Q: What chemical problem does this site pose?

A: The target, a histidine kinase/HSP90-like ATPase domain-containing protein from a Flavobacteriales bacterium, presents a strand edge flanked by helices. A binder must satisfy backbone hydrogen bonds while covering greasy side chains interspersed with charged ones. All structures and binding effects here are computed, not measured.

Q: These are the sequences.

Target: MIDPEIIFDLHQNMVQEKIISAYQGEFSHQVINMMLKHAKREFERGKKDPLLVKRLYNVLVECMENILKHANNIMIDDPLIGAPEGIILMGQTEDGYLVRIGNLISAEDAAILKTQLAEVNAMDKAQLKEKYREIITNGHVSERGGAGLGLIDIAMRSGQPLKYEFHDYDKQSVFYILQVTITPNSES

Starting 66-residue minibinder: RRPRFYFFFLSADDEDLLRELLEFARSILGEDAEEIEEERGGVEYYVVIAYDEEDNRITIVVIVLR

The two are predicted to dock like this:
């Protein structure tokens, strides 16, 4: 059923959007490790700013591990929602990198996540660092529905506000998309 | 019933990385996977495709050598 022209059209779209790699499917440690190895190999060859590449790598780890962990923490016991499936796109922009990651989540988790993302985007860099340190020292992760270490870490490494979308999928679920832009010379 | 689609798009800029990515594709899709090699506009495409009947799943790995 696969028309070869679909593959060529897909690649042309990837080139136009500056996509270097993408994956859609079940996230496993094997897939995550391969995507990370590929990213490391592709980005280090350019001899670009090594701090920028390190920030990208850490963001990729957090994003992909969140999909795997989210499947283990689903509040709705639905086998289709509980599977660690998602999509990740990774691209190079003019002065940095772009990561888009998406997966299906429950409507209840979407509401919680909206609040957490708004909280993180309201913090400046100093506030993010303080919040991160507070959680590590005291272990108060998500005490009142606040953002956890993963989102805070992603925000600290980004250099731009996190962009996100929520798309209704059915009565009980939402397709969540997070976009992380990683730029040089982020304000310290 | 519509099959589930798993999809990799991976770029490679040298022959060693291409070989590693092809070996990865074969390891996850099996030696029976269909392999297609095509060149368009000076770009080489390597496509590995398999259908897993048990899971009703099509997996496509596209590797582009640039």
């Amino acid at each position: 059923m696969i028309d070869p022209e679909i593959i060529f059209d897909l690649h042309q779209n990837m080139v136009q959007e500056k996509i270097i790699s993408a994956y859609q499917g079940e996230f496993s440690h094997q897939v995550i490790n391969m995507m990370l190895k590929h990213a490391k190999r592709e980005f280090e060859r350019g001899k670009k700013d090594p701090l920028l590449v390190k920030r990208l790598y850490n963001v990729l780890v957090e994003c992909m591990e969140n999909i795997l962990k989210h499947a283990n923490n689903i509040m709705i016991d639905d086998p289709l929602i509980g599977a660690p499936e998602g999509i990740i796109l990774m691209g190079q922009t003019e002065d940095g990198y772009l990561v888009r990651i998406g997966n299906l989540i429950s409507a209840e988790d979407a509401a919680i996540l909206k609040t957490q993302l708004a909280e993180v985007n309201a913090m400046d860099k100093a506030q993010l660092k303080e919040k991160y340190r507070e959680i590590i020292t005291n272990g108060h992760v998500s005490e009142r529905g606040g953002a956890g270490l993963g989102l805070i870490d992603i925000a600290m490494r980004s250099g731009q506000p996190l962009k996100y979308e929520f798309h209704d999928y059915d009565k009980q679920s939402v397709f969540y998309i997070l976009q992380v832009t990683i730029t040089p010379n982020s304000e310290s | 019933r519509r099959p589930r689609f798993y999809f990799f798009f991976l770029s490679a800029d040298d022959e060693d990385l291409l070989r590693e990515l092809l070996e990865f594709a074969r390891s996850i899709l099996g030696e029976d996977a269909e392999e297609i090699e095509e060149e368009r506009g000076g770009v080489e495409y390597y496509v590995v495709i398999a259908y897993d009947e048990e899971d009703n799943r099509i997996t496509i790995v596209v590797i582009v050598l640039r």

What does L17M+F24Y+V62N do to the binder?

A: Helix residues L17 and F24 touch the target's R41/E42 and Q30/M34 respectively, while V62, on the sheet, meets its I7. The variant is predicted to weaken binding greatly. No reliable pose emerges, and no single replacement can be blamed.

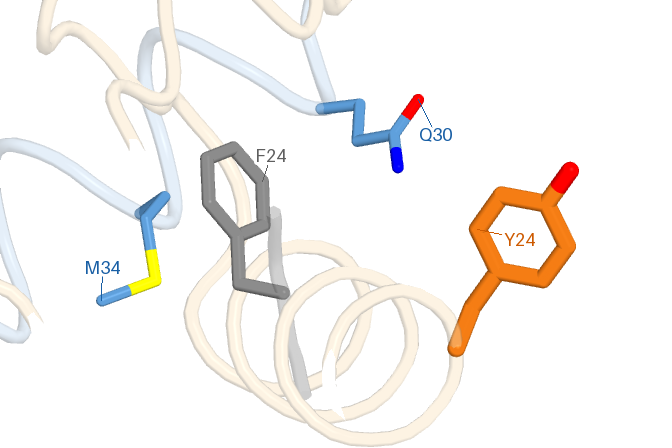
F24Y overlaid on the earlier pose near target Q30 and M34, with the old side chain gray, the new orange and target residues blue. In every panel, a dashed line is a polar contact in that particular model; the description keeps to bonds found in a majority of the models.

Q: And F9Y?

A: F9, on the binder's first strand, pairs its backbone with target A22 and lies against H11, M14, I20 and S21. The replacement is predicted to improve binding and is carried forward. Tyrosine keeps those contacts and hydrogen-bonds to H11, so the hydroxyl probably adds a polar anchor without sacrificing the ring's packing.

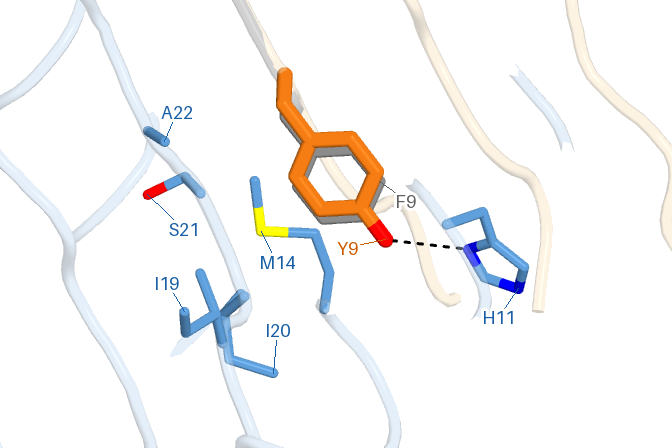
F9Y among target H11, M14, I20, S21 and A22.

Q: What about Y9A?

A: Y9 makes the ring contacts and hydrogen bonds just described. Alanine gives a far poorer predicted binder. Only the backbone pairing and the contact with target M14 remain, suggesting that strand pairing needs support from a side chain that fills this space.

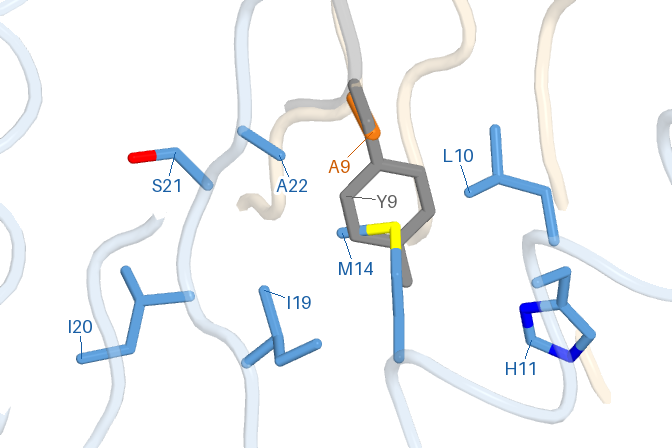
Y9A near target H11, M14, I20 and A22.

Q: How does F7L+F8Y+Y9Q fare?

A: Alongside Y9, binder F7 touches target L10 and pairs with Q24's backbone, while binder F8 rests on Y23, V31 and M35. In silico, this variant badly underperforms the best design so far. It has no dependable pose, perhaps because three adjacent packing residues change together.

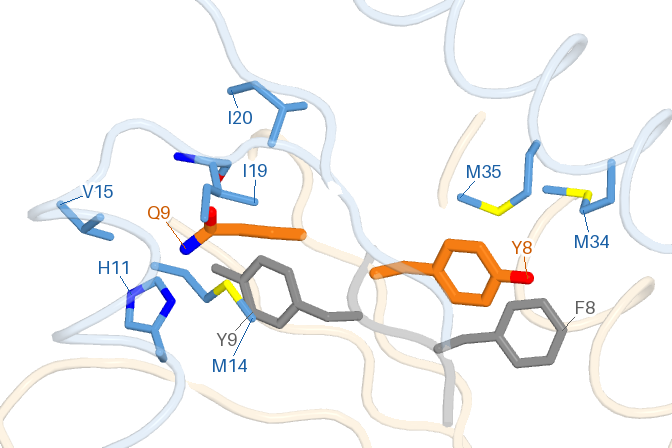
Y9Q and F8Y overlaid on the earlier pose near target H11, M14, I20 and M35.

Q: What happens with R4H?

A: R4, early in the first strand, only grazes target E85. Predicted binding is essentially unchanged, and R4 stays. Histidine finds no lasting partner, but there seems to have been little to lose.

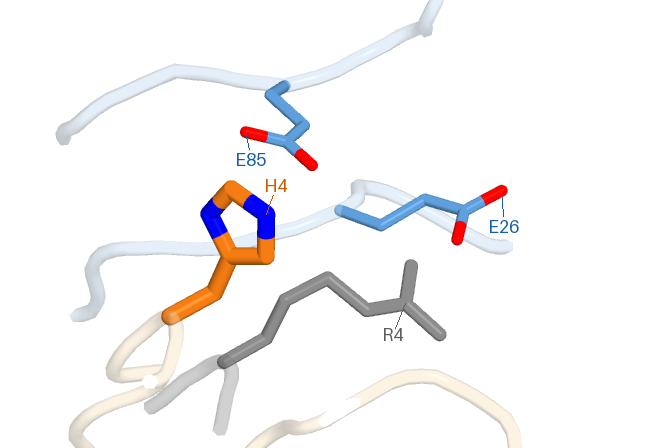
R4H near target E26 and E85.

Q: And F24Y alone?

A: Binder F24 lies against target M34. Tyrosine is predicted to impair binding. It touches M34 and K37, while binder L10 loses target M35. The hydroxyl may be a poor match for this greasy patch.

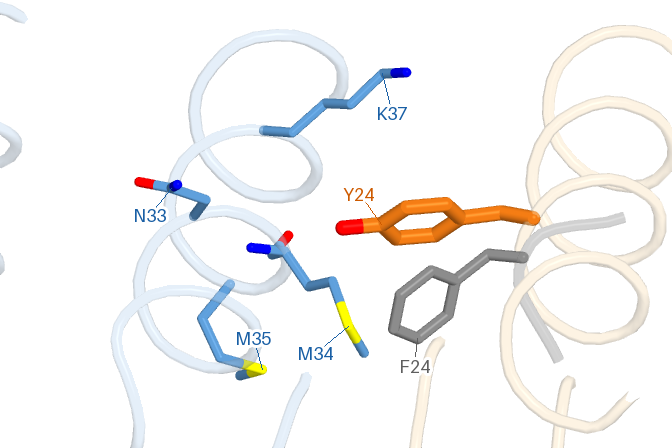
F24Y beside target M34 and K37.

Q: What does Y6Q+D13Y do?

A: Y6, on the first strand, touches target G25 and hydrogen-bonds to E26; D13, in a loop, sits near the similarly charged target E42. The pair is predicted to strengthen binding and becomes the best design so far. Q6 touches and hydrogen-bonds to target Y23. Y13 hydrogen-bonds to R41, including its backbone, and lies against E42 and R45. Binder R57 also gains a salt bridge to E26. Relieving charge repulsion plausibly helps, though neither replacement is isolated.

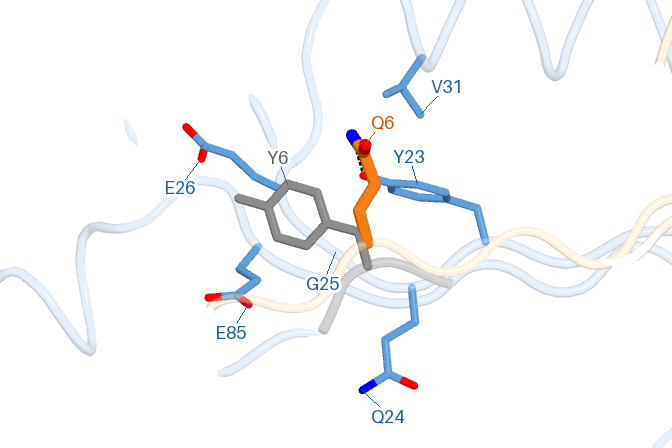
Y6Q near target Y23, G25 and E26.

Q: What about F7R+E20L+R40N?

A: F7 covers target L10, the helix residue E20 forms a salt bridge with target R41, and R40, on the second strand, meets target E5 and F8. The result is a much poorer predicted binder, without a credible pose. Placing charge against leucine and removing two salt bridges could each contribute.

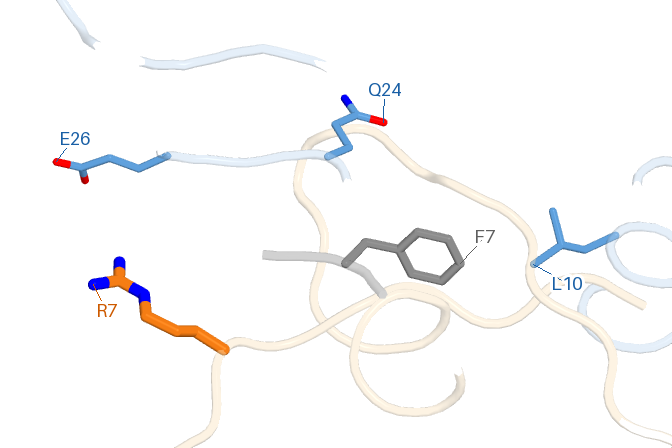
F7R overlaid on the earlier pose near target L10, Q24 and E26.

Q: And L10K+V43L?

A: Binder L10, on the first strand, nestles against target M35 and H38; V43, on the third, touches H11. Together the replacements are predicted to impair binding severely. No pose is trustworthy. Burying lysine's charge is a plausible cost, but V43L may matter too.

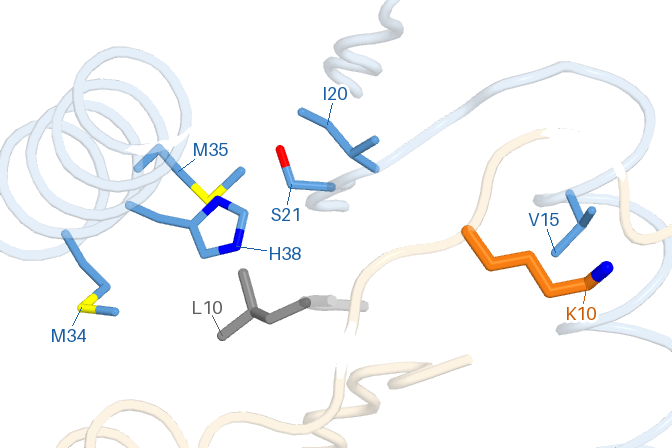
L10K overlaid on the earlier pose near target M35 and H38.

Q: How does F24L compare?

A: F24 still rests on target M34. The variant performs about equally in silico and is not adopted. Leucine touches M34 and K37, and binder I28 also reaches M34. Apparently a nonpolar side chain suffices here without a ring.

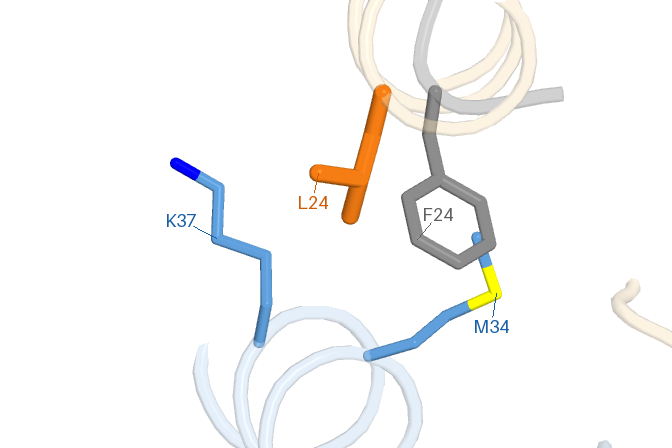
F24L beside target M34 and K37.

Q: What comes of I49L+I60R?

A: On the binder's sheet, I49 has no persistent target contact and I60 touches target I2. This variant is predicted to weaken binding sharply. L49 just brushes target I7 and R60 finds no stable partner. Despite a new salt bridge from binder E20 to K37, the R57 bridge to E26 disappears, as does Y9's contact with S21. Trading a hydrophobic contact for an unpaired charge may be responsible.

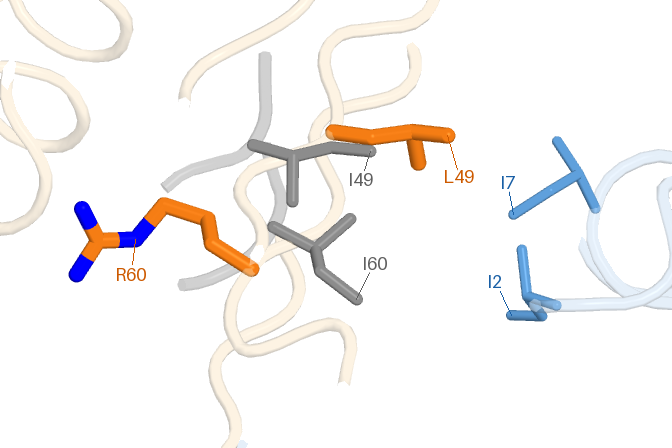
I60R and I49L near target I2 and I7.

Q: And E20D+F24V+I49L?

A: Binder E20 pairs with target R41, F24 touches M34, and I49 lacks a regular partner. Predicted binding stays about level, so nothing is kept. D20 preserves the salt bridge, V24 touches M34 and K37, and L49 skims I2. Conserving chemical character seems sufficient. The tolerance of I49L here also casts suspicion on I60R in the previous variant.

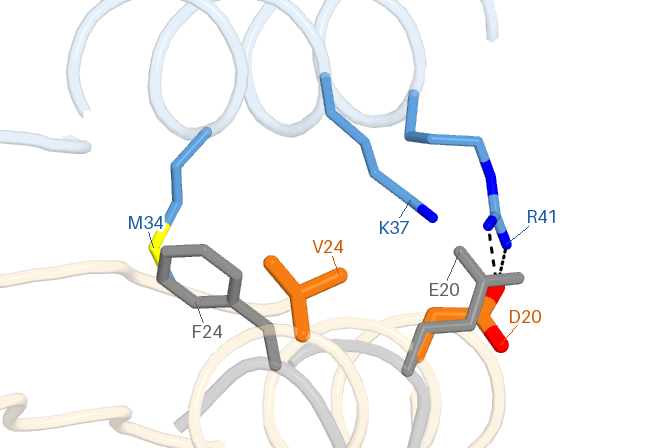
F24V and E20D near target M34, K37 and R41.

Q: What about F7L+F8I?

A: These first-strand rings cover target L10 on one side and Y23, V31 and M35 on the other. The variant underperforms by a wide margin in silico. L7 keeps its backbone pairing with Q24 but loses target L10, while I8 touches Y23 and M34 and misses V31 and M35. Hydrophobicity alone seems insufficient; at least one position probably needs the ring's reach.

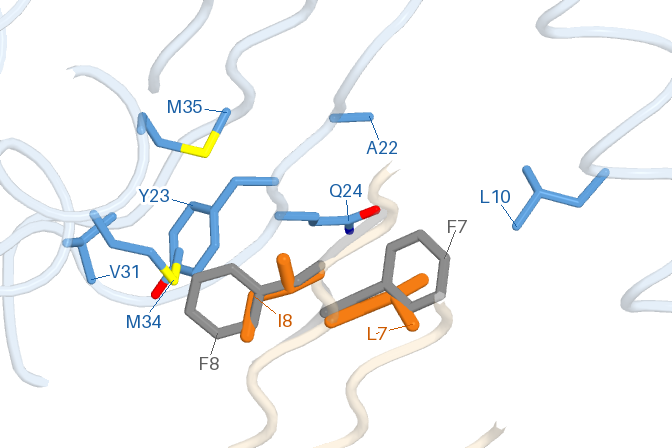
F8I and F7L among target L10, Y23, V31, M34 and M35.

Q: How does L10E+Y13N+R40P do?

A: Binder L10 touches target M35 and H38, Y13 engages R41, E42 and R45, and R40 meets E5 and F8. The combination is predicted to weaken binding drastically, and its placement is unresolved. A buried carboxylate, a lost ring and proline within a strand are all possible causes.

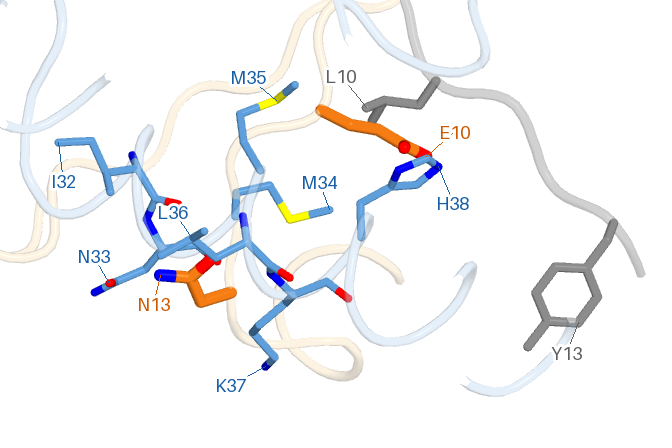
Y13N and L10E overlaid on the earlier pose near target M34, M35 and H38.

Q: And I36H+E38F+R66Q?

A: On the second strand, I36 makes no consistent target contact and E38 hardly reaches target P4; the terminal R66 forms a salt bridge with target E42. This is a better predicted binder, and all three replacements are carried forward. F38 lies against P4 and I7, Q66 hydrogen-bonds to H11, and H36 remains unengaged. A ring likely suits that nonpolar patch better than a carboxylate, but credit cannot be divided.

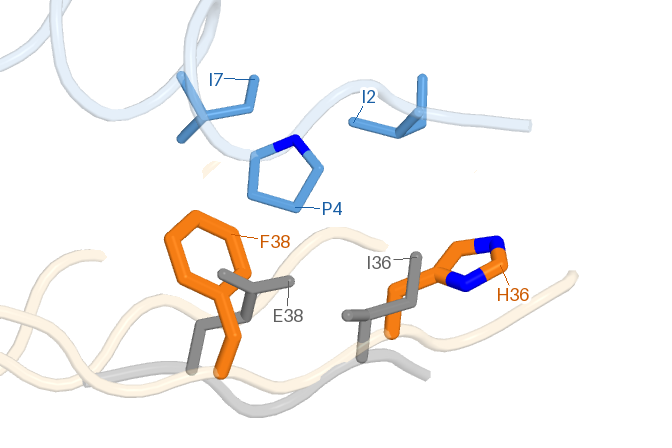
E38F and I36H near target I2, P4 and I7.

Q: What does R4T+Y9P+F24H do?

A: Binder R4 now forms a salt bridge with target E26, Y9 pairs with A22 and hydrogen-bonds to H11, and F24 touches M34. The variant is predicted to impair binding heavily. The pose shifts, with binder F5 replacing F7 as Q24's backbone partner. T4 only skirts Q24 and G25, P9 meets I20 and H38, and H24 retains M34. Proline lacks the amide hydrogen used in strand pairing, which may explain the slippage.

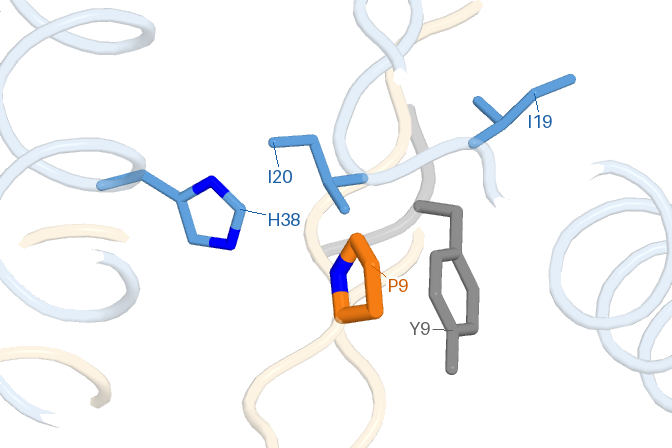
Y9P near target I19, I20 and H38, with the old binder overlaid on the new pose.

Q: What about F5R+V64H?

A: F5, on the first strand, lightly brushes target Q24, G25 and E26, while V64, on the fourth, touches H11. The pair underperforms in silico and is set aside. R5 remains peripheral, H64 loses H11, and binder L10 loses M35. Reduced packing may explain this, though either replacement could be responsible.

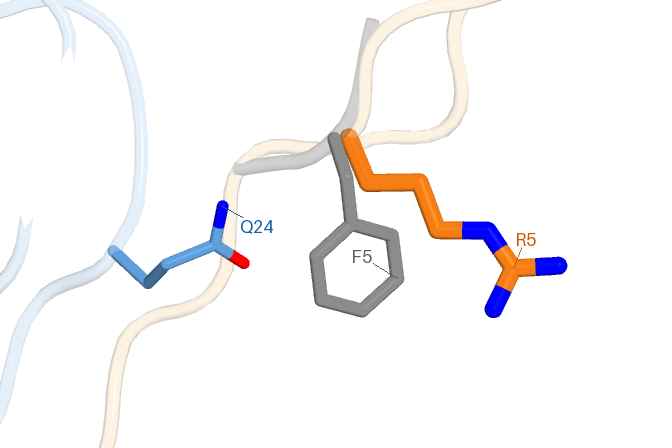
F5R beside target Q24.

Q: Which design is best overall?

A: The one carrying Y6Q+F9Y+D13Y+I36H+E38F+R66Q. It is a far better predicted binder than the start, with a confidently modelled interface.

Final sequence: RRPRFQFFYLSAYDEDLLRELLEFARSILGEDAEEHEFERGGVEYYVVIAYDEEDNRITIVVIVLQ

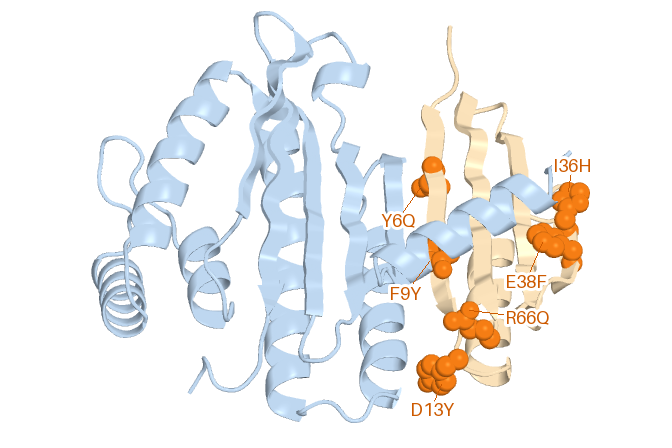
The final complex, with the target pale blue, the binder pale orange and side chains differing from the start as orange spheres.

Q: What does this target want from a binder?

A: The predictions favor a strand paired with target I20, A22 and Q24 through binder positions 11, 9 and 7. They favor phenylalanines at 7 and 8, leucine at 10 against M35 and H38, and, most clearly, tyrosine at 9, which combines packing with a hydrogen bond to H11.

Around that core, binder position 24 suits a nonpolar side chain against target M34, and position 20 accepts either acid opposite R41. Glutamines at 6 and 66, tyrosine at 13 and phenylalanine at 38 are favored, though only as parts of combinations.

The predictions argue against alanine at binder position 9 and tyrosine at 24. With less certainty, since other replacements accompany them, they also discourage proline in the strands, smaller side chains at 7 and 8, and charges at the hydrophobic positions 7, 10 and 60.